# An antibody Fv against a bacterial DUF4926 domain-containing protein

The starting design is an antibody Fv that sits across strands and neighboring loops of its target, a bacterial DUF4926 domain-containing protein, mainly through CDR-H2 and CDR-L3. Every structure and effect on binding here is computed rather than measured.

Target sequence: MIKELDTVVLIRDIREYGLASGDIGVVVYSYKNGDSYEVEFVTADGKTLAVLTLTSKEIRPMKNREILHVREIAEVI

Starting design: VH: EVQLVQSGAEVKKPGSSVKVSCKASGGIFLDYIISWVRQAPGQGLEWMGAIMLIKDYANYAQKFQGRVTITADESTSTAYMELSSLRSEDTAVYYCARNDIDDFYFEYWGQGTLVTVSS VL: NFMLTQPHSVSESPGKTVTISCTRSSGSISDNPVQWYQQRPGSAPTTVIYENNKRPSGVPDRFSGSIDSSSNSASLTISGLKTEDEADYYCQSSPSRLGNHIFGGGTKLTVL

Computed backbone of the complex, before any changes:
């Protein structure tokens, strides 16, 4: 079950925001009307890349045995 | 009855800041998201940012990141937008708009606040 | 972010039907609900369509909205045009309830 402040993993690309499957986000809010979450994606320098409303079909919880990797984003203009 | 009442028109010099207020009545203040949308003379609508009131969490358009601050005061049911380092191209009507936290659309709009930046 | 593109202006005679398009640049138009706002000169915008095709209370049923996945676009259709319909119309969509609200550039409707 995904909860507020959980770290979640994107399970598909969202190219309009420079996001790829495997990118890490944080749940800001869980909407009471269903399976919807407000998720923030942040670069290492603390800048918010995107804030998106996503469902459990687009994100999953991190697994206990996962190792975090980094991905450098392409510049979006 | 739901109303969003904004502060009055402002005339500002380049390099200064402006803070526009948006007093909300009707409904439960924390159930909403307040957005700020501006419109330069003869131009279209431009979203600047929003605040999710229950979380006190603001999200900003990239164009305004670093210059805009959106805050709220629950005790007065008032949201604020402060825009710093003003330039002549910041001359616009600034609107606040409200959506229910579960919705994607602006159900109610304030009357608009003209901010004029001139030397 | 994606962009929403509208024609700059449209015109049509009273009693006729006009359609205003709103084309999404990336991702699918069906991914996020589309809204339409009417703005008369000197006034704040008001909602005429939300969630693709729904009308707020008080909006006449001659206003209708639709989306088309094949053209990746939304449409606002106004039938039985009246002179009071002369206004600017904006489409809007957002990937989040908390923003990155994307507006189209606006369409000036002239009723001749």

Binder residues carry H: for the heavy chain or L: for the light chain, and target residues have no prefix. Numbering is sequential along each chain.

On the heavy side, H:M52, H:I54, H:K55 and H:I101 gather around Y29, with H:M52 and H:I101 also reaching Y31. H:K55 forms a salt bridge with E4, H:Y57 lies against V28 and hydrogen-bonds to E40, and H:N59 touches V51.

On the light side, L:P95 rests on Y17 and L52 and pairs its backbone with that of T53. L:S96 hydrogen-bonds to E38, L:R97 leans on Y31, and L:L98 meets E38 and V51. The target loop residue E16 makes a backbone hydrogen bond with L:N1 and a salt bridge with L:R24, but also lies near the like charge of L:D31.

## Candidate 1: L to Q at position L:98

With L to Q at position L:98, predicted affinity for the target goes down. The CDR-L3 leucine lies against E38 and V51, and a polar amide may suit that strand surface less well. The variant cannot be placed reliably on the target, so its contacts are unknown. The change is dropped.

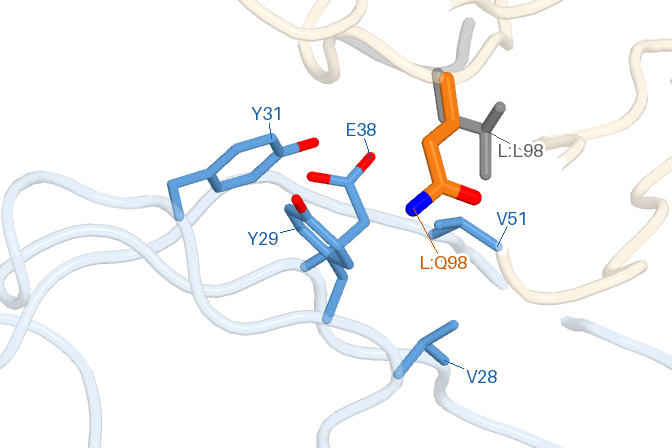
L to Q at position L:98, with the old side chain gray, the new one orange, and target residues including E38 and V51 blue. In every panel, a dashed line is a polar contact in that particular model; the discussion ignores those that don't recur across predictions.

## Candidate 2: R to I at position L:97 and L to F at position L:98

In this binder, R to I at position L:97 with L to F at position L:98 barely alters predicted binding. Isoleucine keeps the Y31 contact and adds packing against T53, while phenylalanine keeps E38 but loses V51. Heavy-chain contacts also shift, so gains and losses may cancel. Neither change is kept.

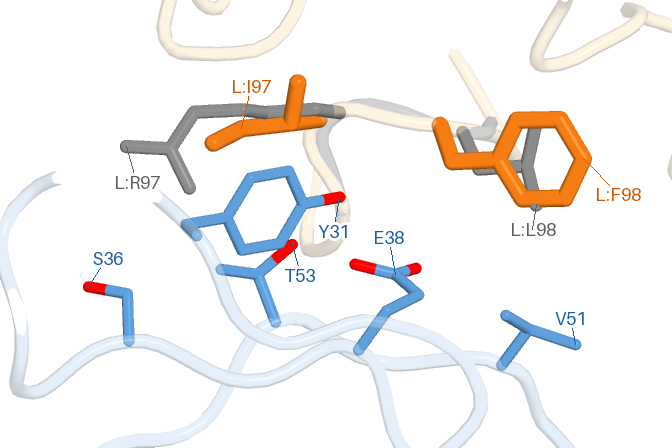
R to I at position L:97 and L to F at position L:98, near Y31, E38, V51 and T53.

## Candidate 3: F to L at position H:104

The variant with F to L at position H:104 is predicted to bind about as tightly as the best design so far. Neither side chain holds a lasting target contact from this CDR-H3 position, which fits the result. Phenylalanine stays.

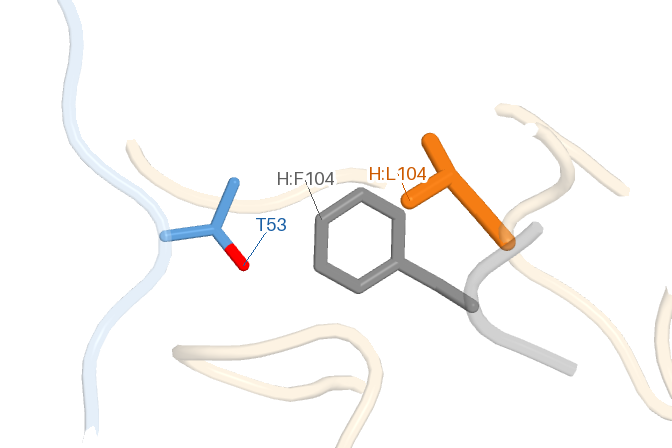
F to L at position H:104, with target T53.

## Candidate 4: E to D at position H:107

The variant with E to D at position H:107 is expected to bind about as well as the best design so far. The change shortens an acidic CDR-H3 side chain that engages the target in neither form. It is not carried forward.

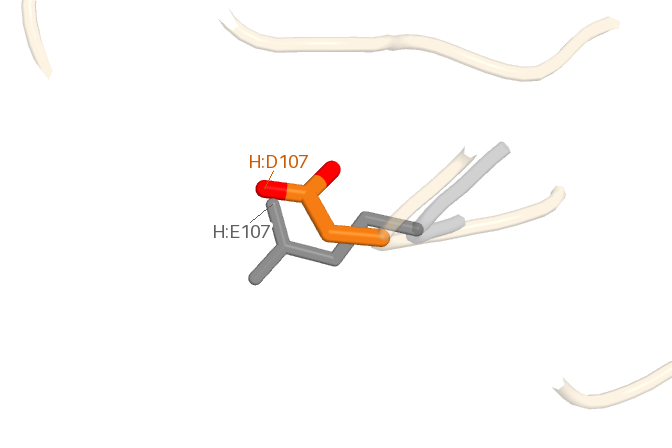
E to D at position H:107, with no target residue near enough to draw.

## Candidate 5: N to F at position H:59

If N to F at position H:59 is built in, the modelled binder is an essentially unchanged partner. The CDR-H2 ring keeps V51 and reaches T48, but H:M52 loses Y31 amid other shifts. The added surface appears to bring no net benefit, and the starting design stays in place.

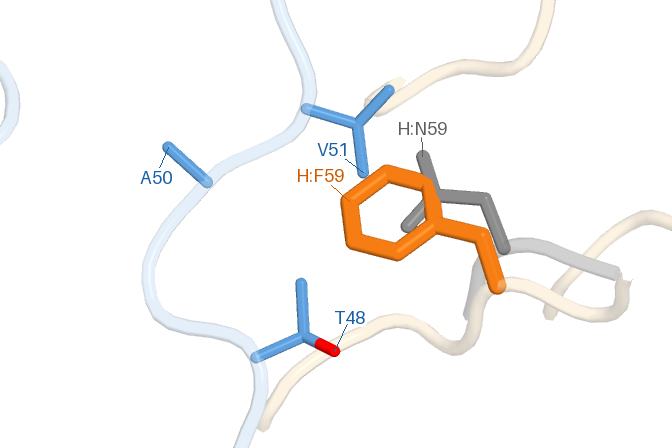
N to F at position H:59, beside T48, A50 and V51.

## Candidate 6: P to R at position L:56

Relative to the best design so far, P to R at position L:56 seems to leave predicted complex formation unaffected. This CDR-L2 position has no persistent target contact before or after, so the new charge presumably finds no partner. Proline stays.

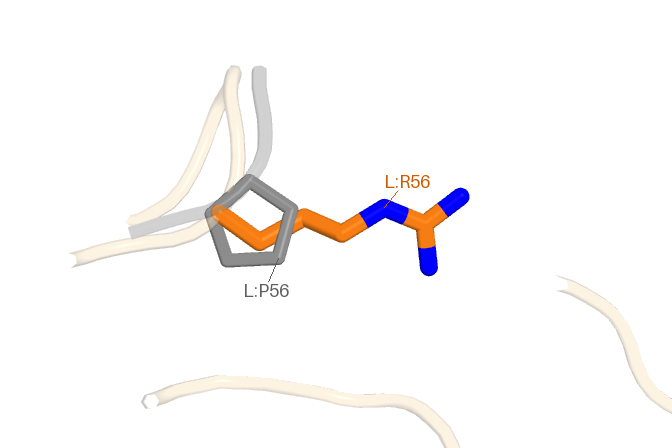
P to R at position L:56, with no target residue within drawing range.

## Candidate 7: P to N at position L:95 and R to I at position L:97

With P to N at position L:95 and R to I at position L:97, predicted affinity goes up. Asparagine gives up proline's contact with L52, but stays against Y17 and adds a hydrogen bond to it. Isoleucine lies against T53 as well as Y31, and both positions keep their backbone hydrogen bonds to T53. Nearby, L:S96 gains a hydrogen bond to the V51 backbone, and L:D31 no longer sits close to E16.

A better-seated CDR-L3 and less charge repulsion could explain the gain, though neither change is tested alone. Both are carried forward in the new best design so far.

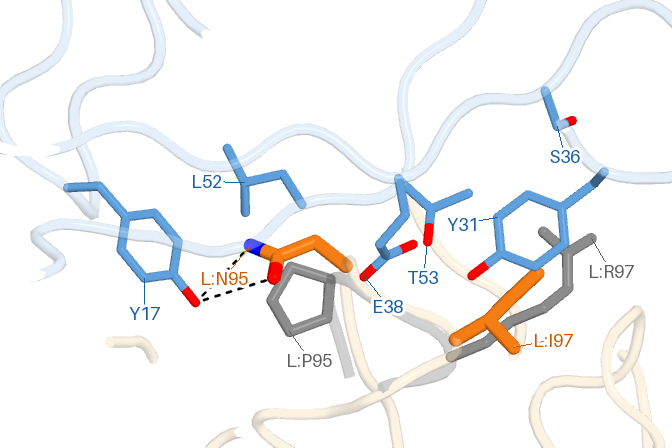
P to N at position L:95 and R to I at position L:97, near Y17, Y31, L52 and T53.

## Candidate 8: M to H at position H:52 and N to Y at position L:95

In this binder, M to H at position H:52 with N to Y at position L:95 sharply reduces predicted binding. Histidine replaces a flexible, nonpolar chain lying against Y29 and Y31, and tyrosine replaces the small amide bonded to Y17. Either could disturb the fit, but no dependable bound arrangement emerges to show how. Both are discarded.

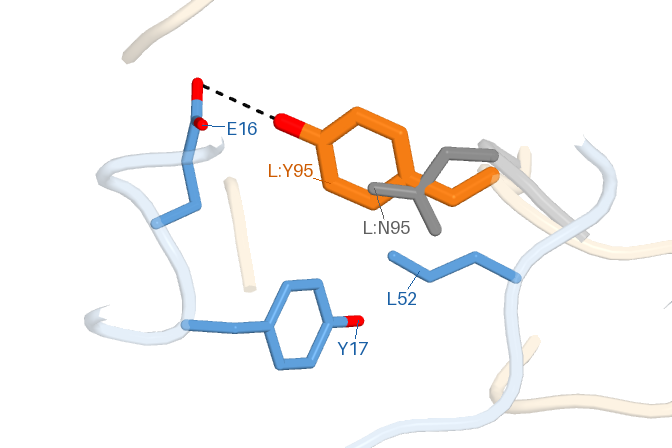
N to Y at position L:95, with E16, Y17 and L52.

## Candidate 9: S to R at position L:26

The variant with S to R at position L:26 is computed to bind about as tightly as the best design so far. The CDR-L1 serine only grazes E16. Arginine rests against it without forming a salt bridge, which may be why the opposite charge adds little. Serine stays.

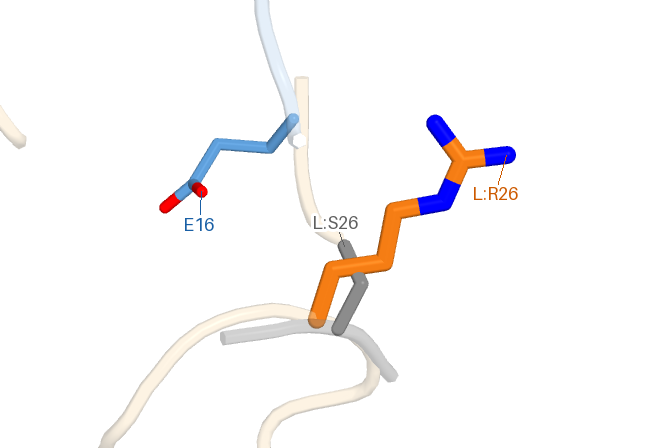
S to R at position L:26, beside E16.

## Candidate 10: N to H at position L:32

The variant with N to H at position L:32 is predicted to bind more avidly than the best design so far. Neither residue makes a consistent target contact from this CDR-L1 position. Elsewhere, L:N1 settles against Y17 while L:N95 loses its hydrogen bond to that residue. These contacts do not clearly explain the gain, which may be indirect. The change is carried forward.

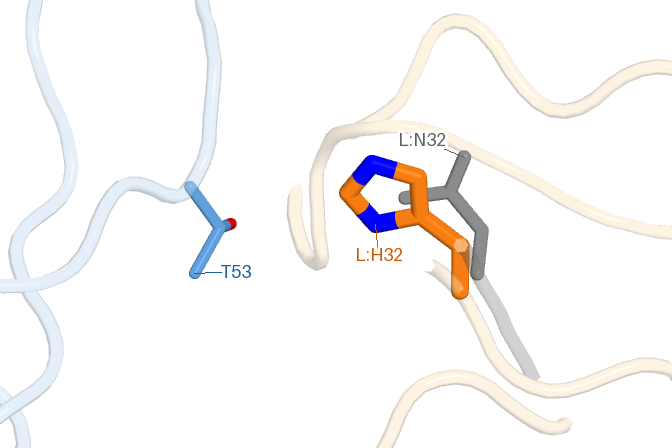
N to H at position L:32, with target T53.

## Candidate 11: K to R at position H:55

If K to R at position H:55 is introduced, the binder is expected to remain about as tight a partner. Arginine preserves the E4 salt bridge and the Y29 contact, and adds a hydrogen bond to the V28 backbone. Either long, positive side chain seems to serve here, and lysine stays.

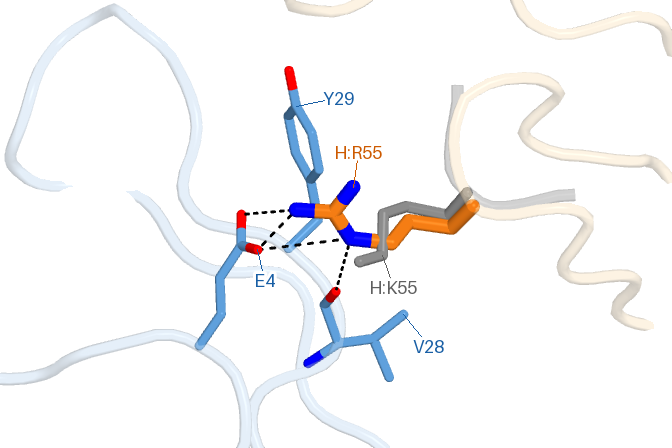
K to R at position H:55, among E4, V28 and Y29.

## Candidate 12: I to Y at position L:97

Relative to the best design so far, I to Y at position L:97 is predicted to favor complex formation. Tyrosine keeps the same partners, lying against Y31 and T53 with the backbone hydrogen bond to T53 intact. H:F104 loses a contact with T53 that it has picked up along the way. With no new partner to explain the gain, one possibility is that the broad ring covers Y31 and T53 better than isoleucine does. The change is kept.

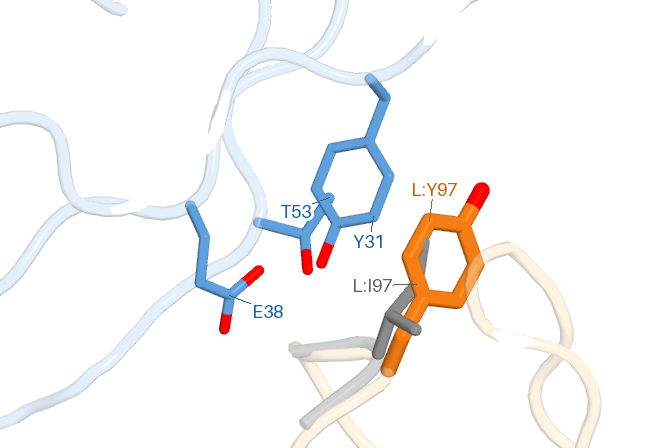
I to Y at position L:97, near Y31, E38 and T53.

## Candidate 13: N to V at position L:95 and Y to R at position L:97

With N to V at position L:95 and Y to R at position L:97, predicted affinity falls steeply. By now L:N95 hydrogen-bonds to E16, and valine loses that bond while picking up L52. Arginine still reaches Y31 but no longer packs against T53. The backbone bonds to T53 survive, which points to the side chains as the cause without separating their shares. Neither change is kept.

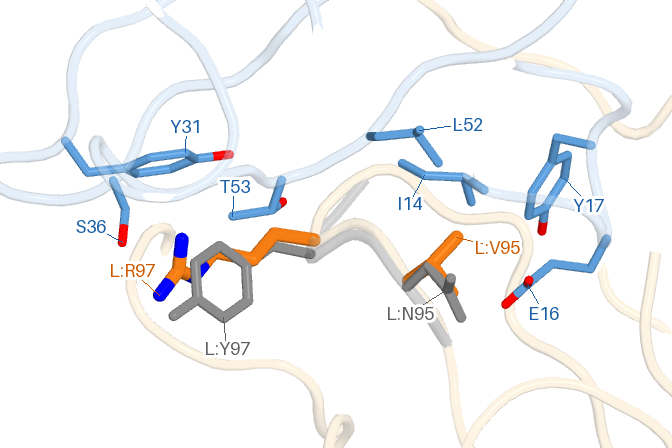
N to V at position L:95 and Y to R at position L:97, near E16, Y17, Y31, L52 and T53.

## Candidate 14: Y to K at position H:57 and Y to R at position L:97

In this binder, Y to K at position H:57 with Y to R at position L:97 reduces modelled binding. Lysine keeps V28 and forms a salt bridge with E40, but loses the ring's packing against E40 and V51. Arginine again gives up packing against T53, though it gains a backbone hydrogen bond to E38. The new polar contacts apparently cannot make up for the lost rings, and both tyrosines stay.

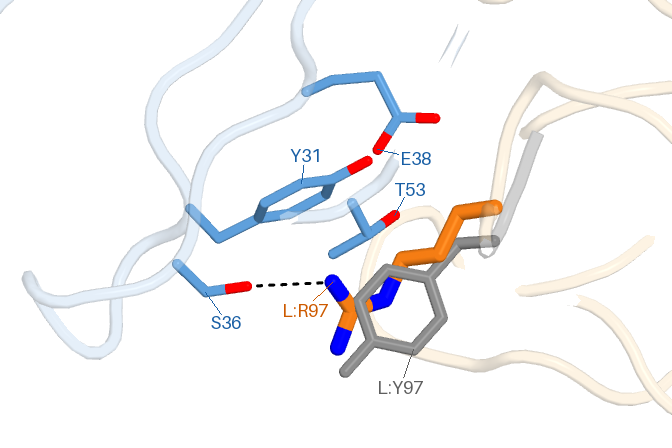
Y to R at position L:97, with Y31, S36, E38 and T53.

## Candidate 15: N to Y at position L:95

The variant with N to Y at position L:95 is predicted to bind less tightly than the best design so far. Tyrosine reaches further, touching I14, Y17, L52 and L54 and hydrogen-bonding to R12 and E58. However, the bond to E16 disappears, as does the one between L:N1 and Y17. The compact polar network on this target loop may matter more than extra reach. Asparagine stays.

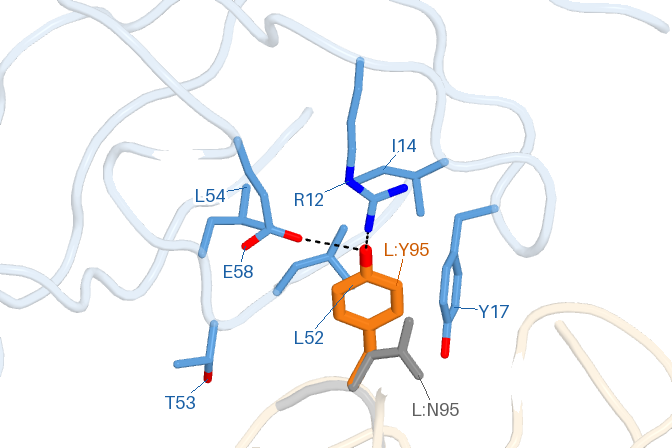
N to Y at position L:95, among R12, I14, Y17, L52, L54 and E58.

## Candidate 16: M to I at position H:52 and Y to N at position H:57

The variant with M to I at position H:52 and Y to N at position H:57 is expected to bind far less avidly than the best design so far. The original CDR-H2 pair covers V28, Y29, Y31, E40 and V51. A branched chain and a short amide may fail to span that surface, but the modelled complex is too uncertain to confirm this. Both changes are dropped.

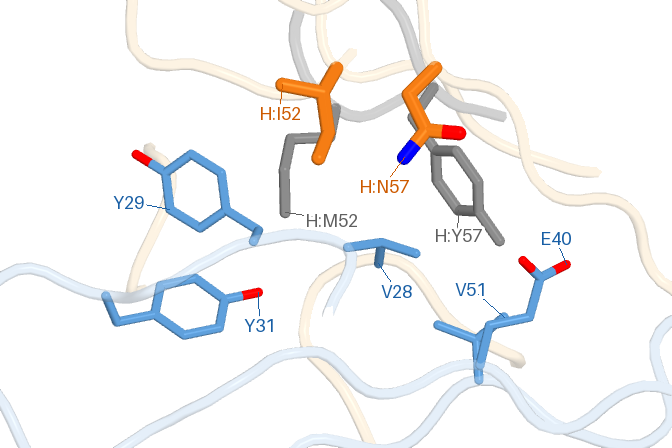
M to I at position H:52 and Y to N at position H:57, with V28, Y29, Y31, E40 and V51.

## Candidate 17: N to P at position L:95 and Y to R at position L:97

If N to P at position L:95 and Y to R at position L:97 are built in, the binder is predicted to be a much looser partner. This restores the starting CDR-L3. The hydrogen bond from position L:95 to E16 and the packing of position L:97 against T53 are lost, and L:D31 again approaches E16. L:H32 is still present and apparently cannot compensate. The reversal is not kept.

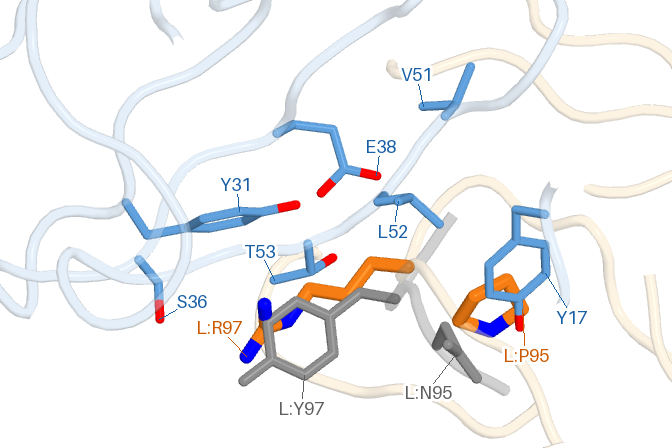
N to P at position L:95 and Y to R at position L:97, near Y17, Y31, L52 and T53.

## Candidate 18: Y to V at position H:57

Relative to the best design so far, Y to V at position H:57 is computed to disfavor complex formation. Tyrosine lies across V28, E40 and V51 and hydrogen-bonds to E40, whereas valine maintains no target contact, probably because it is too short. This candidate isolates the value of the tyrosine, though not of its ring versus its hydroxyl. Tyrosine stays.

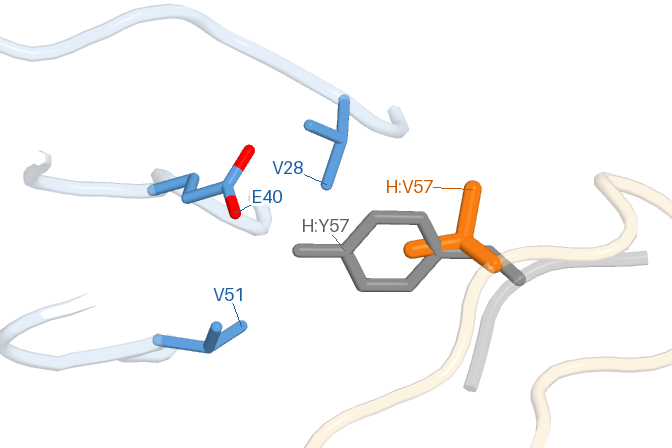
Y to V at position H:57, with V28, E40 and V51.

## The final design

The best design overall is candidate 12: VH: EVQLVQSGAEVKKPGSSVKVSCKASGGIFLDYIISWVRQAPGQGLEWMGAIMLIKDYANYAQKFQGRVTITADESTSTAYMELSSLRSEDTAVYYCARNDIDDFYFEYWGQGTLVTVSS VL: NFMLTQPHSVSESPGKTVTISCTRSSGSISDHPVQWYQQRPGSAPTTVIYENNKRPSGVPDRFSGSIDSSSNSASLTISGLKTEDEADYYCQSSNSYLGNHIFGGGTKLTVL

It differs from the start by N to H at position L:32, P to N at position L:95 and R to Y at position L:97. Its predicted binding is far better than that of the start, with moderate confidence in the modelled interface.

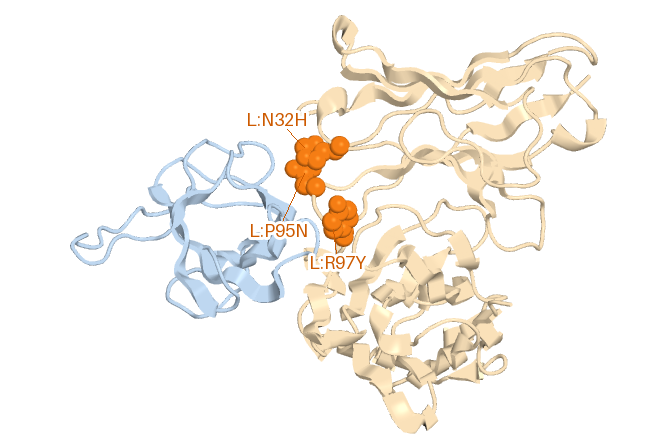
The whole final complex, with the target pale blue, the binder pale orange, and side chains that differ from the start as orange spheres.

## What this target wants from a binder

The predictions favor a CDR-L3 that hydrogen-bonds through its backbone to T53, with a small polar asparagine at L:95 beside E16 and Y17 and a tyrosine at L:97 against Y31 and T53. L:S96 and L:L98 meet E38, while L:N1 and L:R24 hold E16. Histidine is favored at L:32, for reasons that remain unclear.

In CDR-H2, they favor keeping tyrosine at H:57 across V28, E40 and V51, and accept either lysine or arginine at H:55 opposite E4. Flexible methionine is the safer choice at H:52 against Y29 and Y31, although its replacements appear only alongside other changes.

The predictions argue against glutamine at L:98, tyrosine at L:95 and valine at H:57. Every candidate that returns arginine to L:97 also fares worse, always with a second change. Extra contacts from H:59 or L:26 bring no clear predicted gain, so touching more of this target is not enough by itself.